A binder for this site on glutathione S-transferase 2 from Saccharomyces cerevisiae has to deal with two kinds of chemistry at once. Aromatic and aliphatic side chains on the target's helices lie alongside charged residues and loops with exposed backbone. Covering the greasy parts releases water, but covering a polar group without giving it a partner carries a cost.

The target sequence: MNGRGFLIYNGGEKMKQKMIIYDTPAGPYPARVRIALAEKNMLSSVQFVRINLWKGEHKKPEFLAKNYSGTVPVLELDDGTLIAECTAITEYIDALDGTPTLTGKTPLEKGVIHMMNKRAELELLDPVSVYFHHATPGLGPEVELYQNKEWGLRQRDKALHGMHYFDTVLRERPYVAGDSFSMADITVIAGLIFAAIVKLQVPEECEALRAWYKRMQQRPSVKKLLEIRSKSS

The starting design, a 67-residue minibinder: MVDLSDEEMRVLVDTMREYMPAYRGMSDESLEPIITVRILMLEDDEFERLMEAADERDADEIVKILR

Here is the predicted structure of the unmutated complex.
């Protein structure tokens, strides 16, 4: 590779931290880390290694040795350390340049950002995923071995309630966790991206959420992701 | 994430419904999310080949890429 890595200081010396991310090119869940990397200007510093979820590569022994949970993304460091979970990877990435802008600087900021990020995962992103996996016919055993359609439809309803909740939040403040863009915004963006994929529209009465999402789509980090499978004119 | 014309998406959906037994009888509304997810998992060169195959209506290549 062409010397990919992120320059850090170690004992007063600059050195490269090699970073490999195992993910899928445009999947909604790993998109959170790609948005975070773009926000930190680190996207070009990472080597991406494709894991083909459609072919079940995440379930094979060689991948499970990297991540017990069998999920993407996974971050590998040059000492062989493996970090899974988008929140954990985002914390690492955000701290590398010494200027955490996504995960909070003060105890209060960290607490609020993590609370709102967890709500976005539990009340929006995860319910949309469960709806897709349980209520979409024809996925096949490599994608979803067990399906419960009633559970999937209940999770669709939960995702809609989550959209109303975030609409309420965004009537009161410009970003999900306060006055600044954060990891919590990234997670709501991922939830809405996945919702669009599965044709679950944000309700028209959720005007604040819709307006916020239009603003988020103008961010370079988000535009880059949304254009990954668009033909340029 | 995926910005295809209505005709491009219809070509992919119709092709996959015809050639994939598991998709037989499924509506466009049910198949479009599946096709979208598969496109998002492609590498850049695979996506470029898919779009060329859709323009040419090359069913064999579409199936090879998306199955």
């Amino acid at each position: 590779m062409n010397g990919r890595g992120f320059l850090i200081y170690n004992g007063g010396e600059k050195m490269k931290q090699k970073m490999i991310i195992y993910d899928t090119p445009a999947g909604p869940y790993p998109a959170r880390v790609r948005i975070a990397l773009a926000e930190k200007n680190m996207l070009s510093s990472v080597q991406f290694v494709r894991i083909n979820l459609w072919k079940g590569e995440h379930k094979k022994p060689e991948f499970l040795a990297k991540n017990y949970s069998g999920t993407v993304p996974v971050l590998e460091l040059d000492d062989g350390t493996l970090i899974a979970e988008c929140t954990a990877i985002t914390e690492y990435i955000d701290a590398l340049d010494g200027t955490p802008t996504l995960t909070g600087k003060t105890p209060l900021e960290k607490g609020v950002i993590h609370m709102m990020n967890k709500r976005a995962e539990l009340e929006l992103l995860d319910p949309v995923s469960v709806y897709f996996h349980h209520a979409t016919p024809g996925l096949g055993p490599e994608v979803e071995l067990y399906q419960n359609k009633e559970w999937g439809l209940r999770q669709r309803d939960k995702a809609l309630h989550g959209m109303h909740y975030f609409d309420t939040v965004l009537r009161e403040r410009p970003y999900v966790a306060g006055d600044s863009f954060s990891m919590a915004d990234i997670t709501v963006i991922a939830g809405l991206i996945f919702a669009a994929i599965v044709k679950l529209q944000v309700p028209e009465e959720c005007e604040a959420l819709r307006a916020w999402y239009k603003r988020m789509q103008q961010r370079p980090s988000v535009k880059k992701l949304l254009e990954i499978r668009s033909k340029s004119s | 994430m995926v910005d295809l014309s209505d005709e491009e998406m219809r070509v992919l959906v119709d092709t996959m419904r015809e050639y994939m037994p598991a998709y037989r009888g499924m509506s466009d509304e049910s198949l479009e999310p599946i096709i979208t997810v598969r496109i998002l998992m492609l590498e850049d060169d695979e996506f470029e080949r898919l779009m060329e195959a859709a323009d040419e209506r090359d069913a064999d290549e579409i199936v090879k890429i998306l199955r």

Every structure and binding outcome here is a computed prediction, not a measurement.

In the starting model, the binder's second helix lies against target Trp54, Phe132 and Ile197. The binder's N-terminus pairs with the backbone around target Arg229, while acidic binder residues form salt bridges with target Arg50, Lys199 and Arg229. Each variant is made from the best design so far, called the reference, and compared with it. All mutations are in the binder.

The first variant combines p.Met26Glu, p.Ile34Lys and p.Met51Trp, and of the two designs, the reference is the better predicted binder. In helix 2, binder Ile34 rests against target Trp54, Thr136 and Leu139. Lysine keeps the Trp54 contact but trades the others for a hydrogen bond to the Leu139 backbone. Binder loop residue 26 loses its hold on target Pro137, while Trp51 in helix 3 touches target Ser230 as well as Lys231. Replacing hydrophobic contacts with charged side chains is a plausible cost, though no one mutation can be blamed. None is kept.

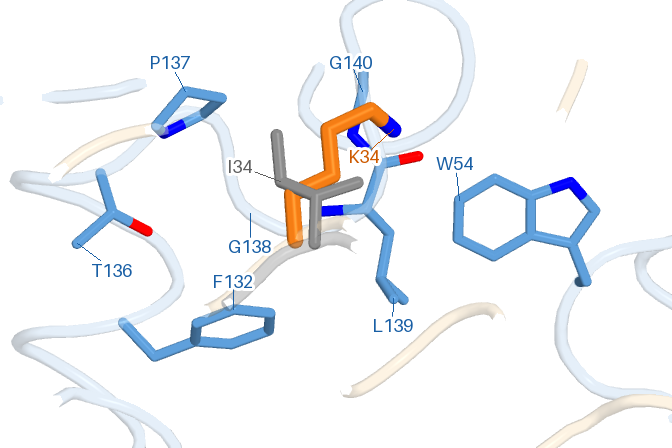
The p.Ile34Lys site, with the old side chain in gray, the new one in orange and target residues, including Trp54, Thr136 and Leu139, in blue. Only one of the repeated predictions is pictured each time, with dashes for its possible hydrogen bonds; a bond that most other predictions lack is treated as absent in the text.

Introduced into the binder's N-terminal loop, p.Asp3Glu has essentially no effect on predicted binding. Either acid sits against target Ser230 and makes a backbone hydrogen bond with target Arg229. A bond between backbones need not depend on side-chain length, which may be why the extra methylene matters so little. The reference stays.

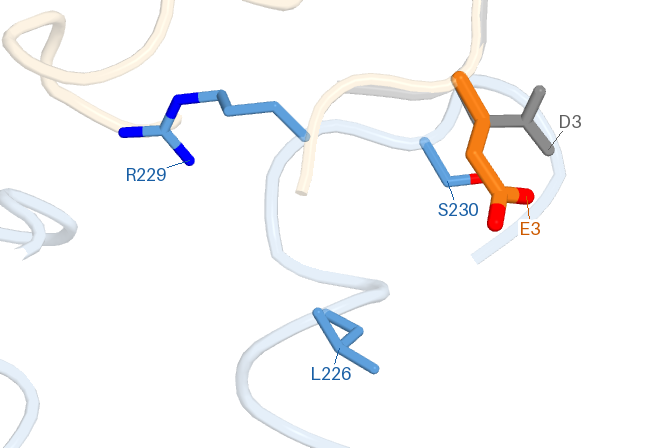
The p.Asp3Glu mutation beside target Leu226, Arg229 and Ser230.

In models of the complex, the p.Phe47Tyr variant binds about as favorably as the reference. This helix 3 ring still lies against target Arg229, and tyrosine adds a hydrogen bond to that residue's backbone. Elsewhere, binder Leu42 gains a bond to target Arg50, but binder Glu46 loses its salt bridge to the same arginine, and backbone bonds to target Ala26 and Leu226 disappear. The gains and losses may cancel, and phenylalanine remains.

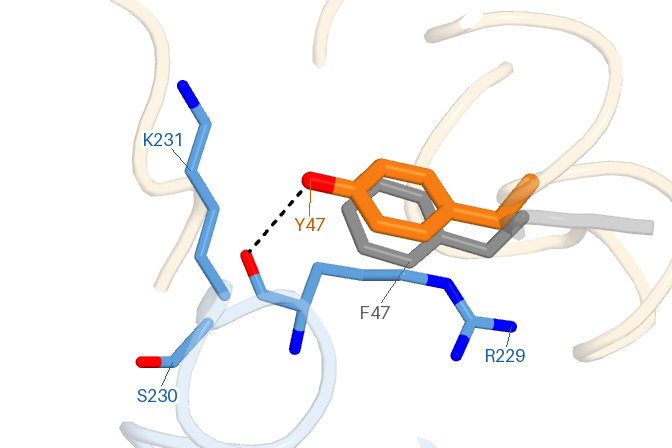
The p.Phe47Tyr mutation with target Arg229, Ser230 and Lys231.

Between the reference and a variant carrying p.Met1Trp, p.Val2Tyr and p.Val37Ile, neither is clearly the better predicted binder. Binder Trp1 occupies the same hydrophobic patch as methionine, formed by target Ala26, Ile193, Leu225 and Leu226. Binder Tyr2 leans on target Arg229, which valine only grazes, and Ile37 in helix 2 reaches target Ile197 in addition to Phe132. However, binder residues 1 and 3 lose their backbone pairing with the target, which could offset the added packing. These mutations are set aside.

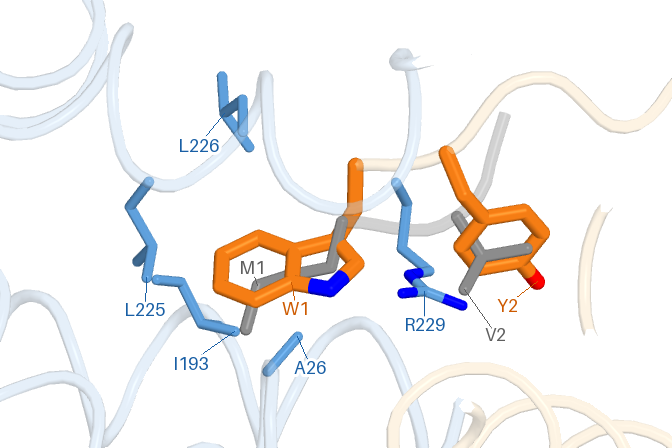
The p.Met1Trp and p.Val2Tyr mutations among target Ala26, Ile193, Leu225, Leu226 and Arg229.

When introduced into helix 2, p.Arg38Lys slightly improves predicted binding. Both side chains are long and positively charged, a suitable match for an aromatic ring, and both lie against target Trp54. Binder Met41 picks up a contact with target Thr24, while binder Arg67 loses a hydrogen bond to target Lys55. These shifts offer no clear explanation for the small gain. Lys38 is carried forward.

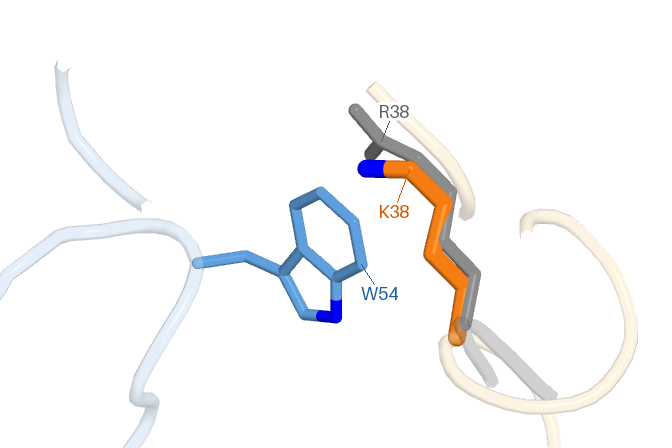
The p.Arg38Lys mutation next to target Trp54.

Modeled with the target, the p.Asp3Trp variant binds slightly more favorably than the reference. Despite its bulk, tryptophan has the same partners as aspartate, bonding through its backbone to target Arg229 and touching target Ser230. Binder Met1 even loses its backbone bond to target Leu226, so the contacts do not account for the improvement. Trp3 joins Lys38 in the reference.

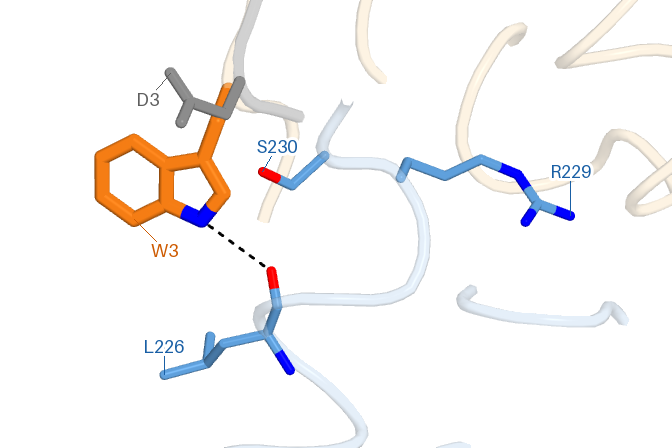
The p.Asp3Trp mutation with target Leu226, Arg229 and Ser230.

Comparing the reversion p.Lys38Arg with this reference, the prediction favors neither. Binder residue 38 stays against target Trp54, binder Val37 loses touch with that ring, and binder Val2 gains backbone bonds to target Leu226 and Ser230. Lysine's small earlier advantage does not reappear in this background, but with no gain from arginine, Lys38 stays.

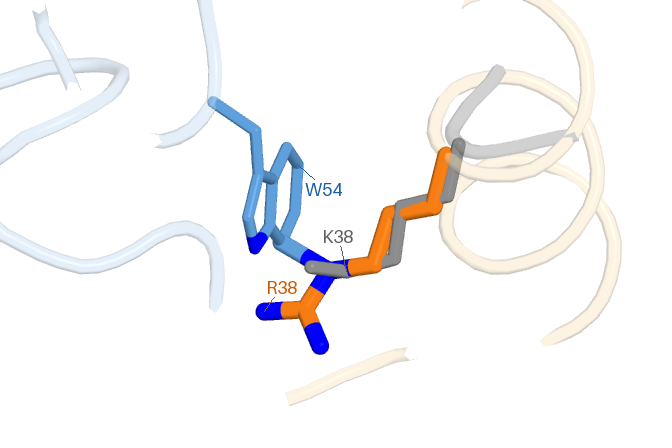
The p.Lys38Arg mutation beside target Trp54.

Placed in the binder that carries Trp3 and Lys38, p.Phe47Tyr impairs predicted binding. Tyrosine again keeps the packing against target Arg229 and bonds to its backbone, and now it also reaches target Ser232. Binder Trp3 gains contacts with target Ile197 and Ser232, and target Lys231 switches its salt bridge from binder Asp55 to Glu48. Nothing here is an obvious defect, a reminder that additional contacts need not improve a prediction. Phe47 is retained.

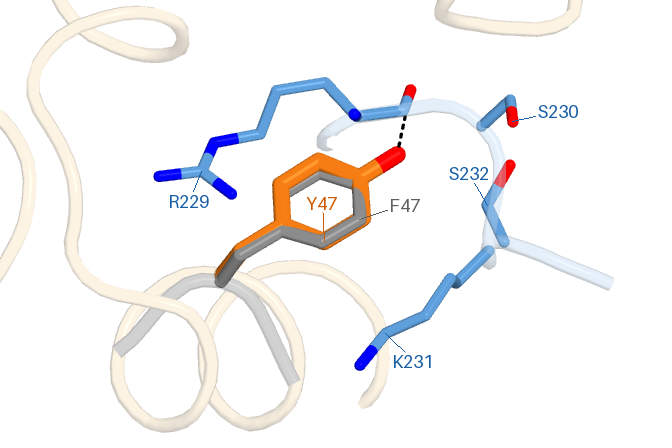
The p.Phe47Tyr mutation along the target stretch from Arg229 to Ser232.

In the modeled complex, a variant combining p.Trp3Glu, p.Pro33Leu and p.Arg57Lys binds more favorably than the reference. Binder Glu3 keeps the contacts with target Arg229 and Ser230, and binder loop residue 57 has no lasting contact in either form. The visible change is in helix 2, where Pro33 touches target Val198 but Leu33 spans target Pro137 and Ile197. Binder Ala22 also meets target Glu142. Leucine offers more hydrophobic reach and generally suits a helix better than proline, making it the likeliest contributor, although this variant does not isolate it. All three mutations are carried forward.

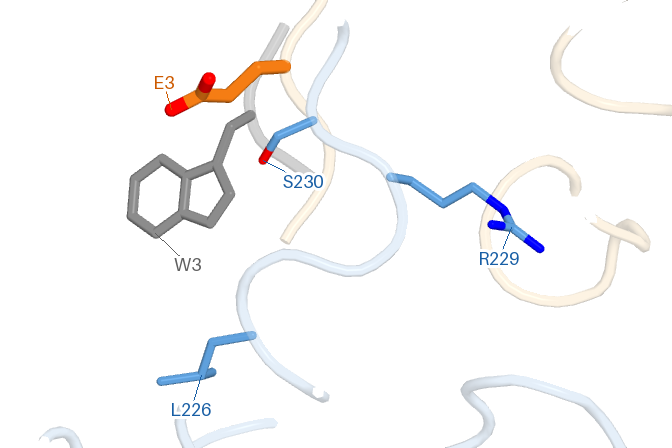
The p.Trp3Glu mutation near target Leu226, Arg229 and Ser230.

With p.Ala22Gly, p.Phe47Tyr and p.Asp58Asn together, neither variant nor reference emerges as the better predicted binder. Glycine at binder loop position 22 gives up the contact with target Glu142 and only brushes target Pro141. Binder Tyr47 adds its familiar bond to the target Arg229 backbone, and loop residue 58 has no stable target partner before or after. Packing around target Pro137 and Pro141 thins, while binder Glu32 gains a salt bridge to target Lys199, perhaps in compensation. The reference is unchanged.

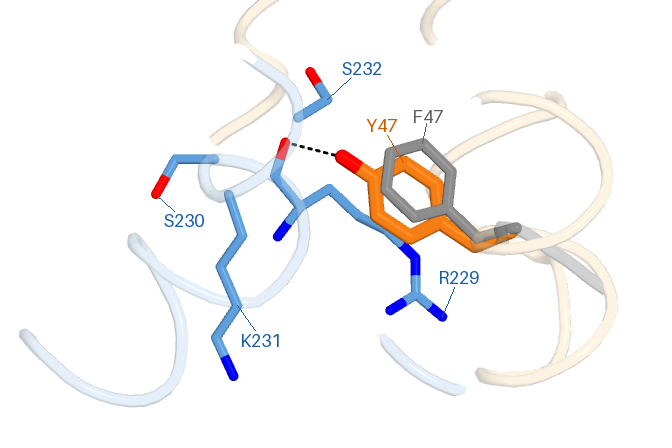
The p.Phe47Tyr mutation beside target Arg229, Ser230, Lys231 and Ser232.

Introducing p.Lys38Leu weakens predicted binding. Leucine still touches target Trp54, but it is shorter than lysine and has no charge to attract the ring's electrons. Binder Ala22, Tyr23 and Met26 also lose their respective contacts with target Glu142, Pro141 and Pro137, while new ones form at target Gly138. Hydrophobic contact alone seems insufficient at this position, and leucine is dropped.

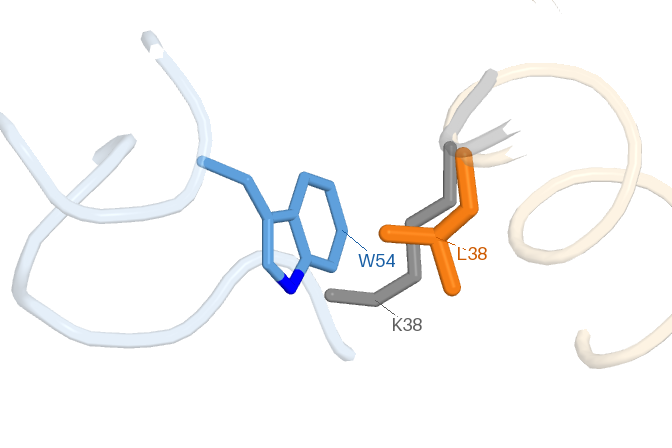
The p.Lys38Leu mutation with target Trp54.

In computed complexes, the p.Tyr23Phe variant binds about as well as the reference. Either ring in this binder loop rests on target Pro141, and binder Met1 regains its backbone bond to target Leu226. The hydroxyl appears to contribute little in this background. Tyr23 stays.

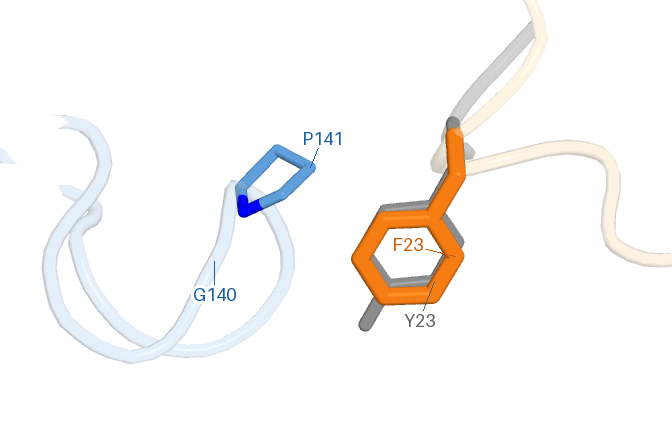
The p.Tyr23Phe mutation next to target Gly140 and Pro141.

Of the p.Val2Trp variant and the reference, the better predicted binder is the reference. Where valine hardly reaches target Arg229, tryptophan presses against target Ala26, Ile228, Arg229 and Ser230. Its binder neighbors Met1 and Glu3, however, both lose their backbone bonds to Arg229. That pairing also vanishes in the earlier Tyr2 variant, whose other mutations may compensate, so a bulky ring here seems to pull the N-terminus out of register. Val2 is kept.

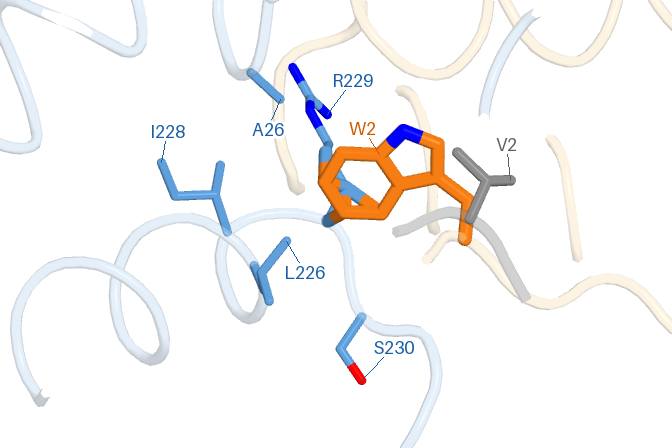
The p.Val2Trp mutation among target Ala26, Ile228, Arg229 and Ser230.

When placed in helix 2, p.Leu33Asn greatly impairs predicted binding. Asparagine abandons leucine's contacts with target Pro137 and Ile197 and merely skims target Lys199. Binder Ala22, Tyr23 and Ile34 also lose contacts along the target loop from Pro137 to Glu142. Asparagine is close to leucine in size but is polar and less suited to a helix, so this single change supports the idea that a hydrophobic residue here anchors its surroundings. Leu33 remains.

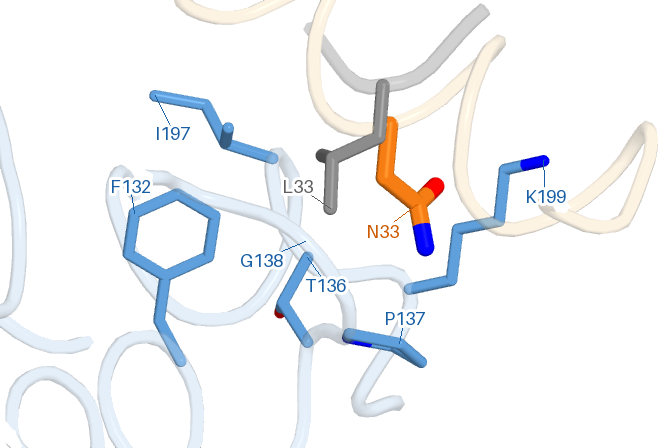
The p.Leu33Asn mutation with target Phe132, Pro137, Ile197 and Lys199.

Modeled in the complex, the p.Met1Leu variant binds less favorably than the reference. The binder's first residue keeps its backbone bond to target Arg229 and its contact with target Leu226, but shifts from target Ile193 to Ile197. Farther away, binder Leu33, Tyr23 and Ala22 lose their contacts with target Pro137, Pro141 and Glu142. Branched leucine may fit differently enough from flexible methionine to shift the binder. Met1 is retained.

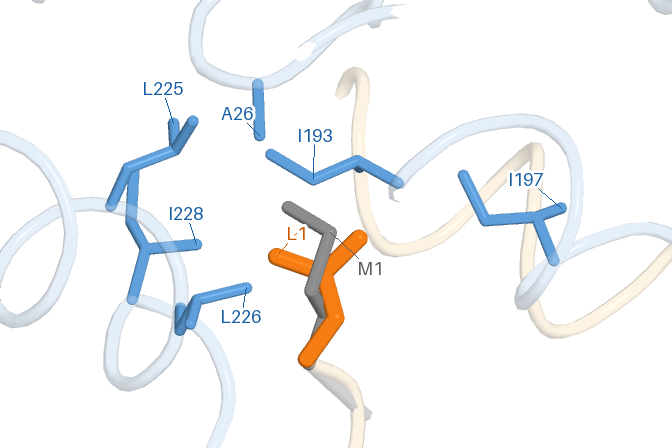
The p.Met1Leu mutation among target Ile193, Ile197 and Leu226.

Between the reference and p.Lys38Arg, now made alongside Glu3, Leu33 and Lys57, the better predicted binder is the variant. Arginine keeps the contact with target Trp54 and adds a hydrogen bond to the backbone of target Leu139. Binder Tyr23 now bonds to target Glu142 and binder Leu66 to target Trp54, although binder Ala22 leaves Glu142 and binder Met26 and Leu33 leave target Pro137. In the earlier backgrounds, arginine has neither the Leu139 bond nor an advantage, which suggests that its value depends on how the rest of the binder sits. Arg38 is kept.

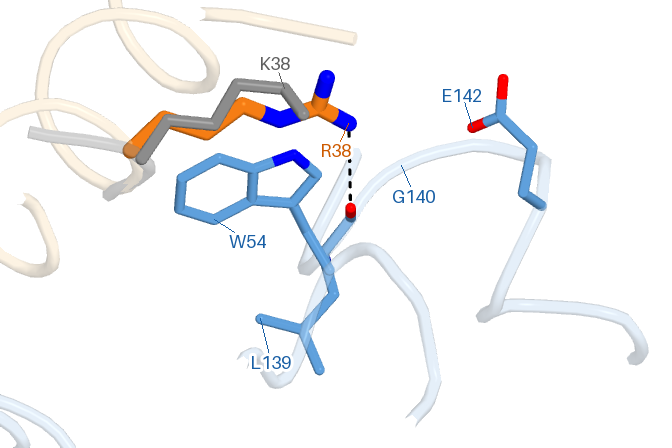
The p.Lys38Arg mutation with target Trp54, Leu139, Gly140 and Glu142.

This last variant is the best design overall and is predicted to bind far better than the start, with a confidently modeled interface. Because position 38 returns to arginine, its net mutations are p.Asp3Glu, p.Pro33Leu and p.Arg57Lys.

The final sequence: MVELSDEEMRVLVDTMREYMPAYRGMSDESLELIITVRILMLEDDEFERLMEAADEKDADEIVKILR

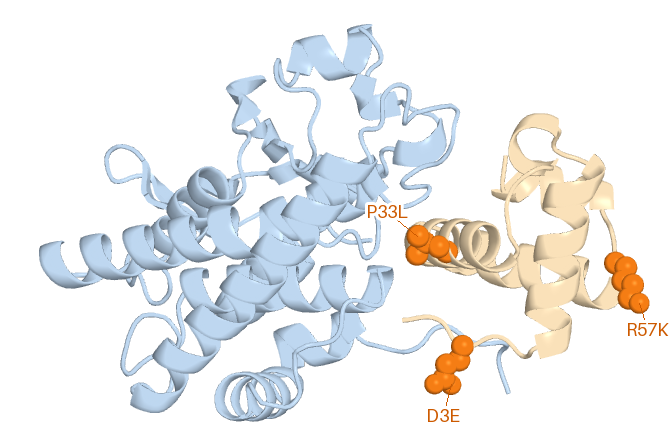
The whole final complex, with the target in pale blue, the binder in pale orange and side chains that differ from the start as orange spheres.

For this target, the predictions favor a binder whose second helix presents a hydrophobic face. In the final model, binder Leu33 and Ile34 meet target Thr136 and Pro137, Val37 meets target Phe132, Leu40 meets target Ala26 and Ile197, and Met41 meets target Leu53 and Trp54. The evidence is strongest for leucine at binder position 33. At position 38, the predictions favor a long, positive side chain against target Trp54, with arginine preferred when it can also reach the target Leu139 backbone.

Around that face, the favored design keeps methionine at position 1 and a small residue at position 2, with the N-terminal backbone paired to target Arg229. Binder position 3 accepts quite different side chains, and position 23 takes either phenylalanine or tyrosine where tested. Binder Asp44, Glu46 and Asp55 form salt bridges with target Arg229, Arg50 and Lys231, though no variant tests them directly.

The predictions argue against asparagine at binder position 33, leucine at 1 or 38, tryptophan at 2, and the combination of charged residues at 26 and 34 with tryptophan at 51. They also favor leaving Phe47 in place, since tyrosine is neutral at best despite its extra hydrogen bond.